# Substitutions in a minibinder against 2-iminobutanoate/2-iminopropanoate deaminase

The target was a bacterial 2-iminobutanoate/2-iminopropanoate deaminase.

Target sequence: MREIRRTEISDEWAHSGIVEAGDYVFISYCMGNEGQSIENQIHGAFDVLSERLETVGLTLASVVKMDCLFKDIADLSYLGEIIKKRFGGNYPSRKAFETKFVREGIRFQVDAIAFRG

Starting binder sequence: MSDDELKQFLDKIIAQAGKEMNDNLDKDAKELKKIFKKYYKKIKKLKKKDPKNAEIYDYALERMKRLHKRSLIRQKQSKKKQKRKQ

Backbone model:
Amino acid sequence: MREIRRTEISDEWAHSGIVEAGDYVFISYCMGNEGQSIENQIHGAFDVLSERLETVGLTLASVVKMDCLFKDIADLSYLGEIIKKRFGGNYPSRKAFETKFVREGIRFQVDAIAFRG
Amino acid sequence: MSDDELKQFLDKIIAQAGKEMNDNLDKDAKELKKIFKKYYKKIKKLKKKDPKNAEIYDYALERMKRLHKRSLIRQKQSKKKQKRKQ
């Protein structure tokens, strides 16, 4: 029987940081290194994503879909090389778009869907 | 092995520890500590064999500590939900 498990729950914000649903794992937005360079923030967000995946036995290699959110879409130019370094040659399906964040120092966030392979 | 290959190798070890902890959230904190110690010792043994990369191993050991702490919090939350359903 396939079960749903919700962990890293925030009652305050009404979300689960991690939802396991059968073969798929859904990871809520990740961010890190707020206030630092865009490159450091992209790495920081992927570090948080990696740490969340680890709690359910997965790595970045398990990610099949991610949404990449930017304060300034021009920063998309930094994303490709960092993805190549962090994910190797097996790139996730992804979308990138510009959005407004709740705090001025946030320049990048990512959420993801992983697959238990 | 390059630095990136070593980091990816250690990522897999830490993920394996996370899987074992996740599969045992219904047990007690002693079981999670036993799993933590097993994998922490494994990484320390690898560091001893490859001291020129000590900084990379030390970062992985800190990640193991964070994984253990997060797993204990998750275990406590899981047991709290079980009591409410009874």

All structures and binding effects described here were computed rather than measured.

## Design 1: Q8R and K81Q

In the starting binder, the initial reference, Q8 on helix 1 had no stable target contact, and Q81's predecessor, K81 on helix 3, only grazed target R6 and I9. Together, Q8R and K81Q gave a predicted gain and were carried forward.

Binder R8 hydrogen-bonded to the backbone of target K85 and lay against G88, while binder Q81 bonded to the backbone of target R6. Either backbone bond could have helped; their effects were not separated.

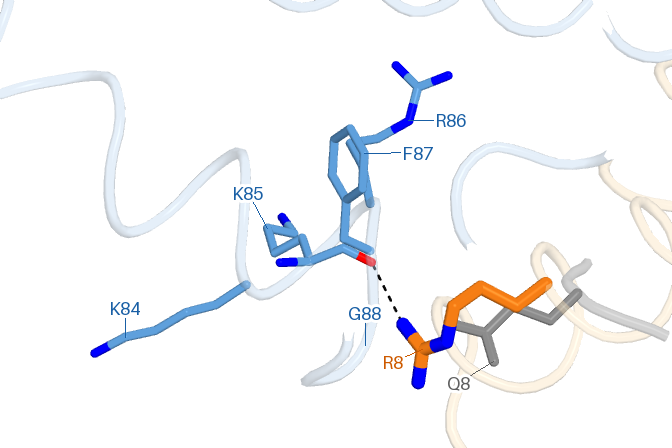
Q8R beside target residues K84 to G88, with the old side chain gray, the new one orange and the target's residues blue. Only one of the repeated predictions is pictured each time, with dashes for its possible hydrogen bonds; the text goes by what most predictions agree on, which may be fewer bonds.

## Design 2: K19T and R66E

K19T replaced a helix 1 lysine that brushed target E54 and G57, and R66E reversed a helix 3 charge paired with target E51. Computed binding went down sharply, and the reference stood.

Binder T19 remained marginal, and E66 held no lasting contact. Putting an acid near target E51 in place of a salt bridge was the likelier cause, though neither substitution was tested alone.

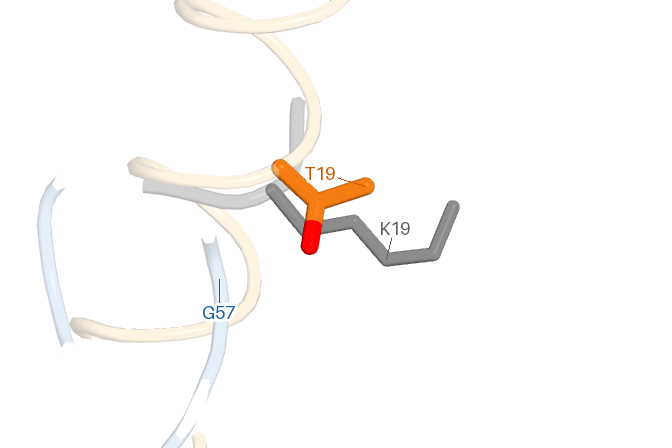
K19T beside target G57.

## Design 3: D11S

Binder D11, on helix 1, sat close to another negative charge, target E54. With D11S, computed binding went up, and this design became the reference.

Serine hydrogen-bonded to target E54, and binder R63 added a bond to target S50. The small, neutral hydroxyl probably helped by relieving repulsion while giving the carboxylate a hydrogen-bond donor.

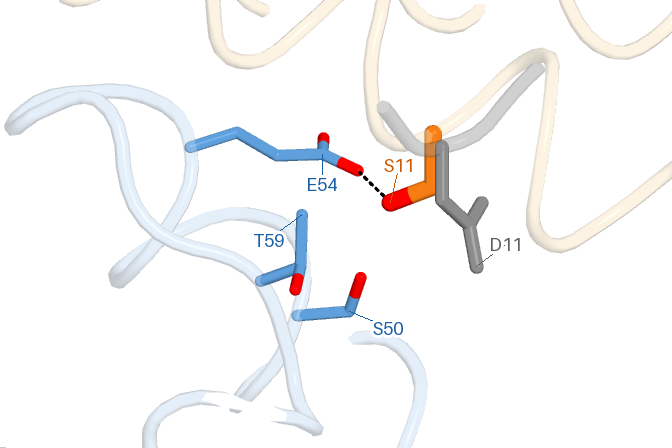
D11S with target S50, E54 and T59.

## Design 4: N22H

N22H changed a helix 1 asparagine that hydrogen-bonded to target R5 and E20. Predicted binding was essentially unchanged, so the reference was kept.

Histidine preserved those bonds and rested its ring against target R5, E20 and V56. Binder R66 and R70 lost some packing, which may have offset the added contact.

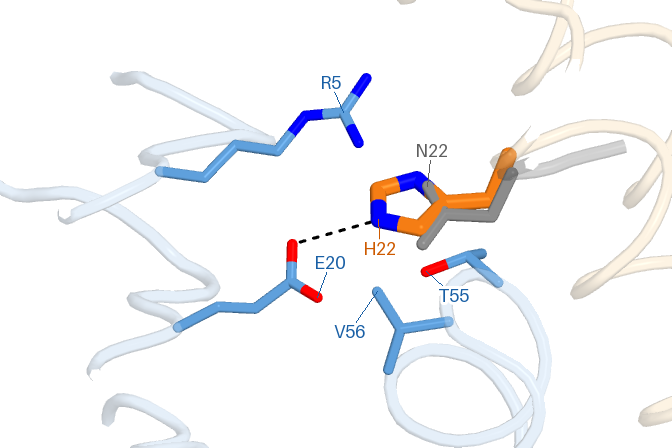
N22H among target R5, E20, T55 and V56.

## Design 5: K12E

Binder K12, on helix 1, made only glancing contact with target T59. Reversing its charge with K12E left computed binding about level, and the substitution was not retained.

The glutamate hydrogen-bonded to and packed against target T59, but binder A15 and R66 lost packing on target E54 and E51, respectively. The new contacts apparently brought no net benefit.

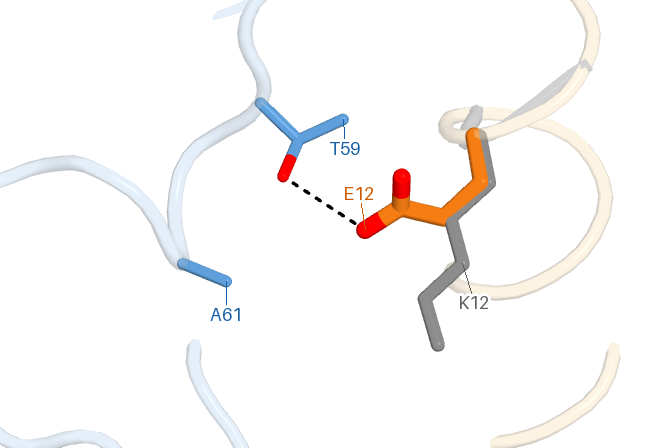
K12E near target T59 and A61.

## Design 6: R8D

R8D replaced the binder arginine that reached the backbone of target K85 and lay against G88. The predicted loss was large, and arginine stayed.

Aspartate found no stable partner, and binder D4 also lost its packing against target K85. A short carboxylate lacks both arginine's reach and its hydrogen-bond donors, which probably loosened this end of helix 1.

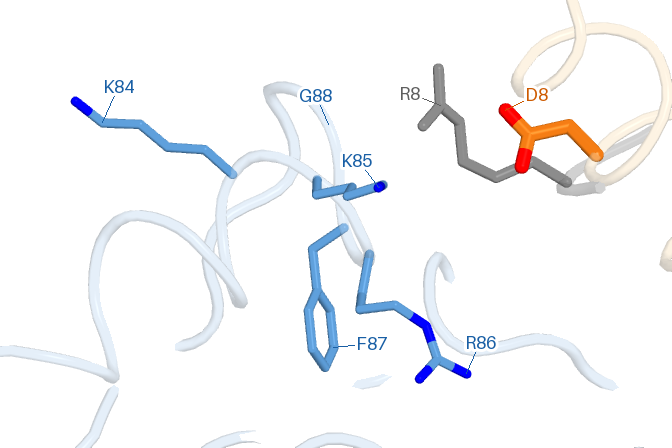
R8D beside target K84 to G88.

## Design 7: N22H and R74A

N22H, at the site bonded to target R5 and E20, was combined with R74A on helix 3. Binder R74 had touched target T7 and T55 and formed a salt bridge with E20, but lay near the positive target R5. The pair produced a predicted gain and became the reference.

Binder H22 made the same contacts as in design 4, and A74 still packed against target T7. Binder R63 and R70 gained packing on target E51, and binder Q77 bonded to the backbone of target I9. Since N22H alone had been neutral, R74A appeared responsible, by itself or in concert with histidine. Relief of repulsion from target R5 may have outweighed the lost salt bridge.

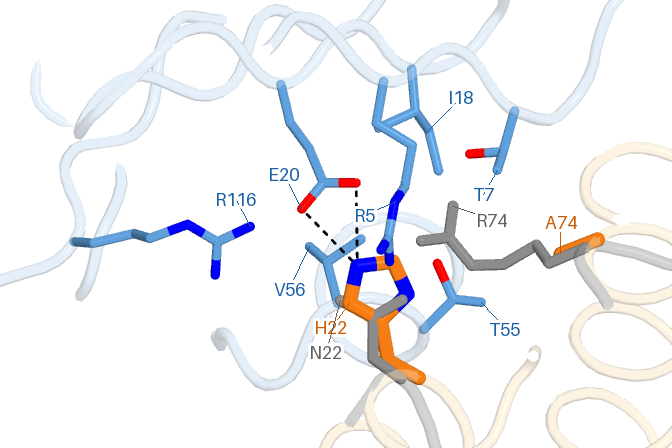
N22H and R74A with target residues including R5, T7, E20, T55 and V56.

## Design 8: R8E

In the new reference, binder R8 still met target G88 and the backbone of target K85. Computed binding went down with R8E, which was set aside.

The glutamate made no persistent contact, and binder S11 lost its bond to target E54. Although longer than aspartate, glutamate likewise cannot donate a hydrogen bond to a backbone carbonyl, a plausible reason for both losses.

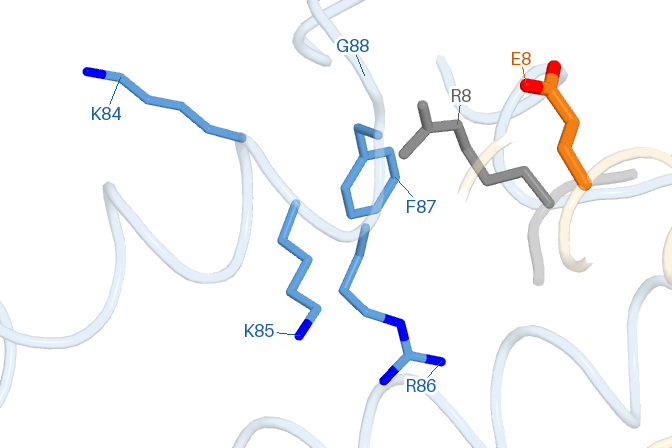
R8E beside target K84 to G88.

## Design 9: L67A

L67A shortened a helix 3 leucine that nestled against target E54 and T55. A predicted loss followed, so leucine was retained.

Alanine no longer reached the target, and binder R63 lost its salt bridge and packing with target E51. Leucine's bulk probably covered the nonpolar parts of those polar target residues and helped position the neighbouring arginine.

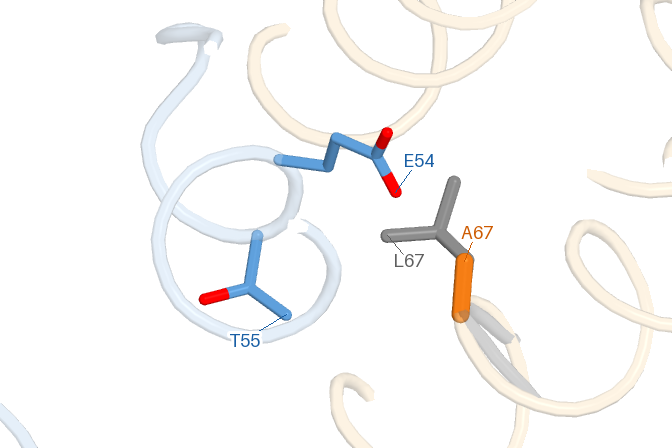
L67A opposite target E54 and T55.

## Design 10: L25H and K85H

Binder L25, in a loop, skimmed target R5, while binder K85, at the end of helix 3, formed a salt bridge with target E3. Changing both to histidine lowered computed binding, and neither change was kept.

Binder H25 remained peripheral, and H85 lost hold of the target. Mostly uncharged at neutral pH, histidine was probably a poor replacement in the salt bridge, although L25H may also have contributed.

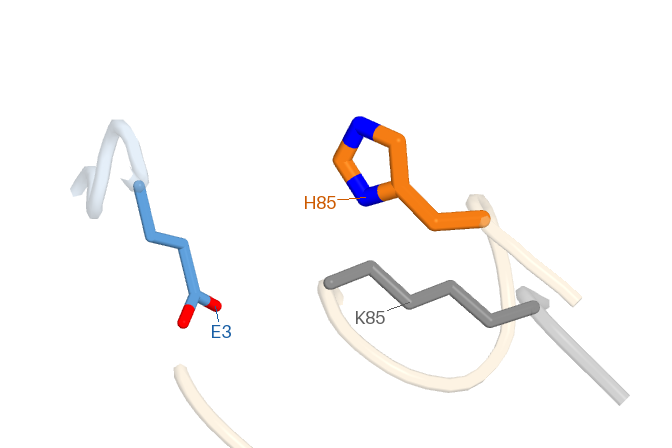
Binder K85H near target E3.

## Design 11: D4V and K12S

D4V and K12S altered helix 1, where D4 leaned against target K85 and K12 lightly touched target T59. The result was a predicted loss, leaving the reference in place.

Neither new side chain engaged the target consistently, and binder R63 let go of target E51. An acid may suit the neighbourhood of target K85 better than valine does, but the paired change left the cause uncertain.

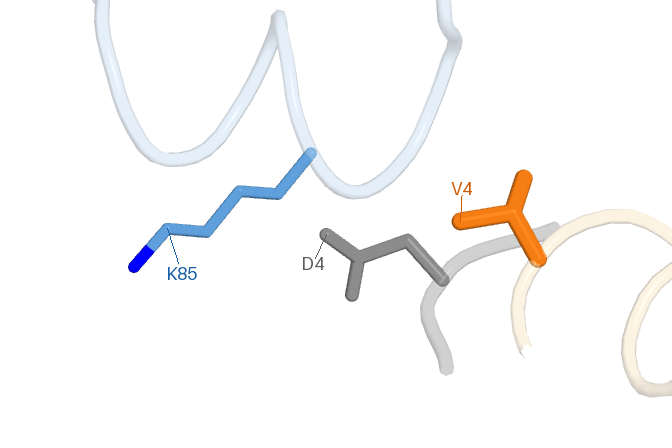
D4V near target K85.

## Design 12: R8Y and H22S

R8Y removed the binder arginine at target K85 and G88, and H22S removed the ring lying against target R5, E20 and V56. Computed binding fell, and both were dropped.

Tyrosine established no stable contact. Serine hydrogen-bonded to target R5 but gave up the ring's packing and the bond to target E20. Helix 1 thus lost contact near both ends, and either loss could have mattered.

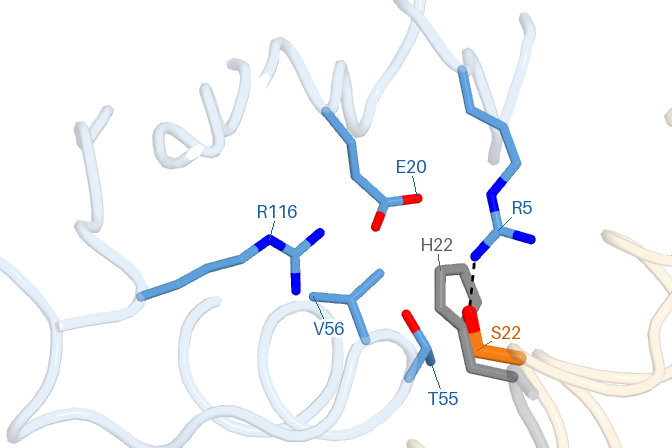
H22S with target R5, E20, T55, V56 and R116.

## Design 13: G18L

Binder G18, on helix 1, lay just within reach of target E54, T55 and G57. G18L caused a large predicted loss, and glycine was kept.

The variant could not be placed reliably on the target, so its contacts were unknown. Glycine probably let the helix approach closely, leaving no room for leucine. Sparse contacts need not mean spare space.

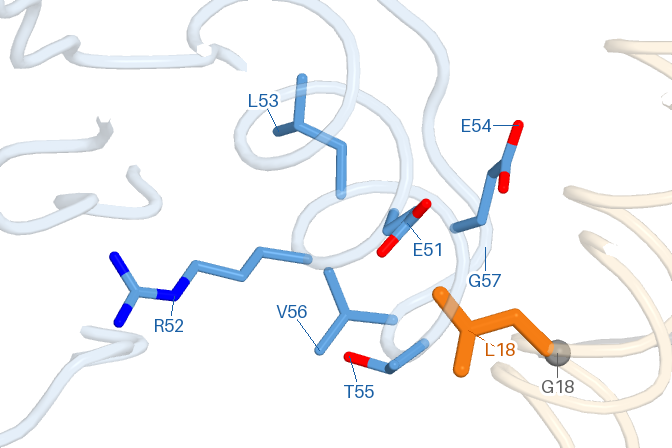
G18L, with the variant laid onto the reference pose, beside target E51 to G57.

## Design 14: R66P and A74Y

On helix 3, R66P replaced a salt-bridge partner of target E51, and A74Y enlarged the residue resting on target T7. Computed binding dropped steeply; the reference was unchanged.

Tyrosine packed against target T7, E8, I18 and T55 and hydrogen-bonded to target E8. Proline, however, made no lasting contact, and binder R63 also lost target E51. Broken charge pairs and proline's tendency to disrupt helices plausibly dominated, though tyrosine's own effect remained unresolved.

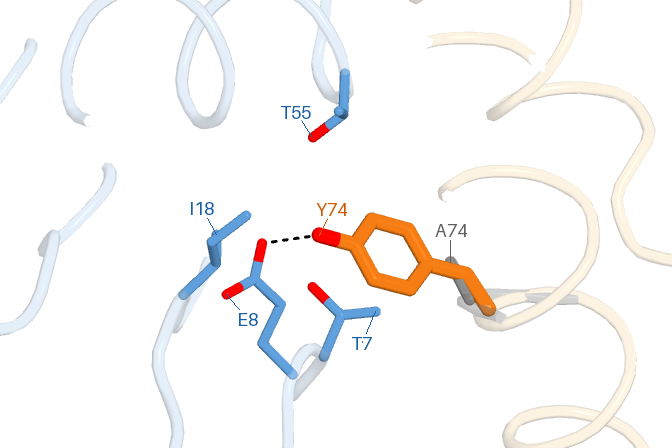
A74Y among target T7, E8, I18 and T55.

## Design 15: D4E and S11D

D4E lengthened the binder acid lying against target K85, while S11D restored aspartate where serine had bonded to target E54. This pair brought a predicted loss and was discarded.

Binder E4 scarcely reached target K85, and binder D11 again faced the like charge of target E54. Renewed repulsion would agree with design 3, though D4E could have added to the cost.

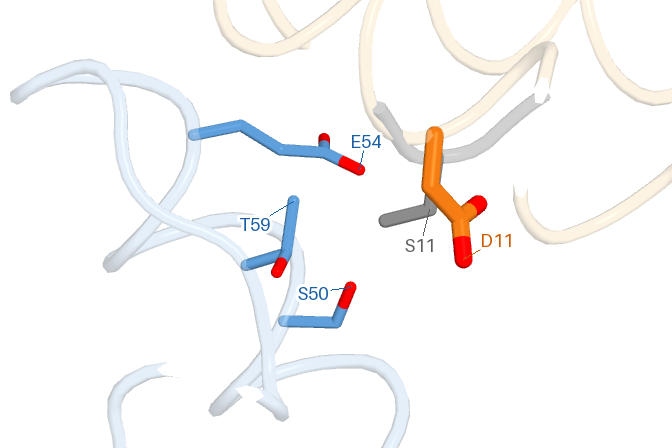
S11D with target S50, E54 and T59.

## Design 16: D4S and R70T

D4S, at the contact with target K85, accompanied R70T on helix 3. Binder R70 had formed salt bridges with target E8 and E51 and packed against T55, despite the nearby positive target R52. Computed binding went down, and the reference held.

Both shorter side chains only brushed the target, and binder R63 lost target E51. Arginine's salt bridges were probably worth more than any relief from repulsion, but D4S may have shared in the loss.

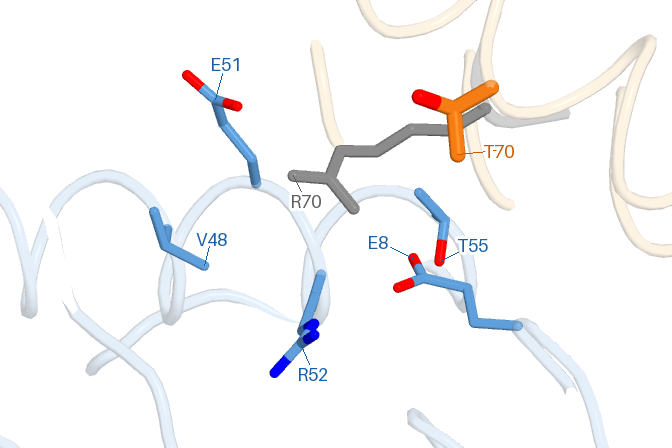
R70T among target E8, V48, E51, R52 and T55.

## Design 17: R8E and R66F

R8E replaced the binder arginine at target K85 and G88, and R66F replaced one paired with target E51. A large predicted loss resulted, and neither was adopted.

Binder E8 had no stable contact, F66 merely grazed target E51, and binder R63 lost its salt bridge there. The drop exceeded that for R8E alone, suggesting that an aromatic ring could not stand in for the positive charge at position 66.

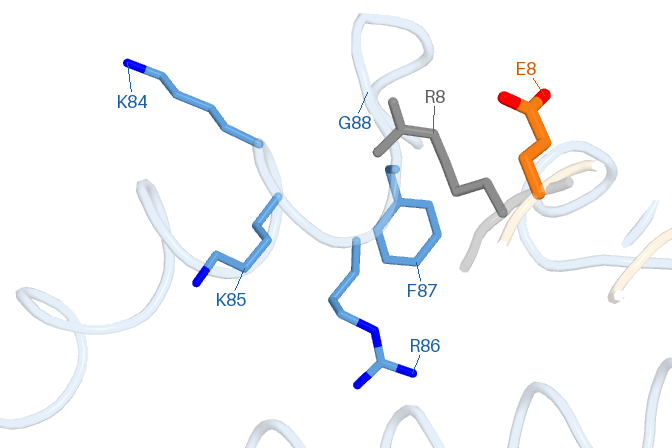
R8E alongside target K84 to G88.

## Final design and what the predictions favored

Design 7 was the best overall. It carried Q8R, D11S, N22H, R74A and K81Q, with a large predicted gain over the start and a confidently modelled interface.

Final binder sequence: MSDDELKRFLSKIIAQAGKEMHDNLDKDAKELKKIFKKYYKKIKKLKKKDPKNAEIYDYALERMKRLHKRSLIAQKQSKKQQKRKQ

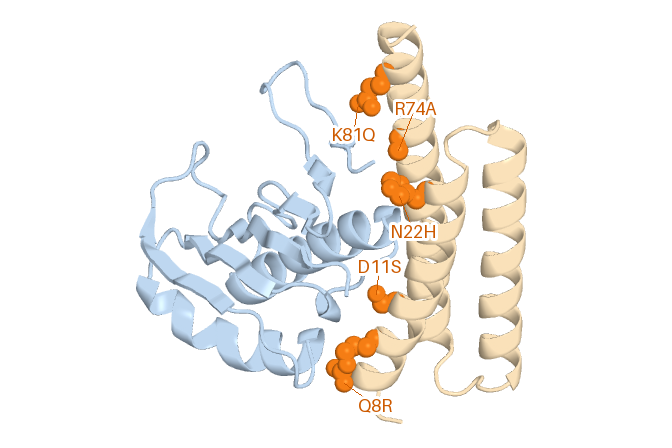
The whole final complex, with the target pale blue, the binder pale orange and side chains that differ from the start as orange spheres.

On binder helix 1, the predictions favored a long hydrogen-bond donor, arginine, at position 8 to reach the backbone of target K85, and a small neutral donor at 11 facing target E54. Binder I14 and A15 supplied packing around target E54, with glycine preferred over leucine at 18. Binder H22 fitted against target R5, E20 and V56, but accompanied a predicted gain only alongside A74.

On helix 3, the favored arrangement set binder R63, R66 and R70 against the acidic target residues E8, E51 and E54, with binder L67 providing nonpolar bulk. Alanine suited position 74 near target R5. Binder Q77 and Q81 bonded to the target backbone, and binder K85 paired with target E3, although their individual worth was not isolated.

The predictions argued against acids at binder positions 8 and 11, bulk at 18 and truncation at 67. Less directly, the paired substitutions argued against giving up the arginines at 66 and 70 or placing proline within helix 3.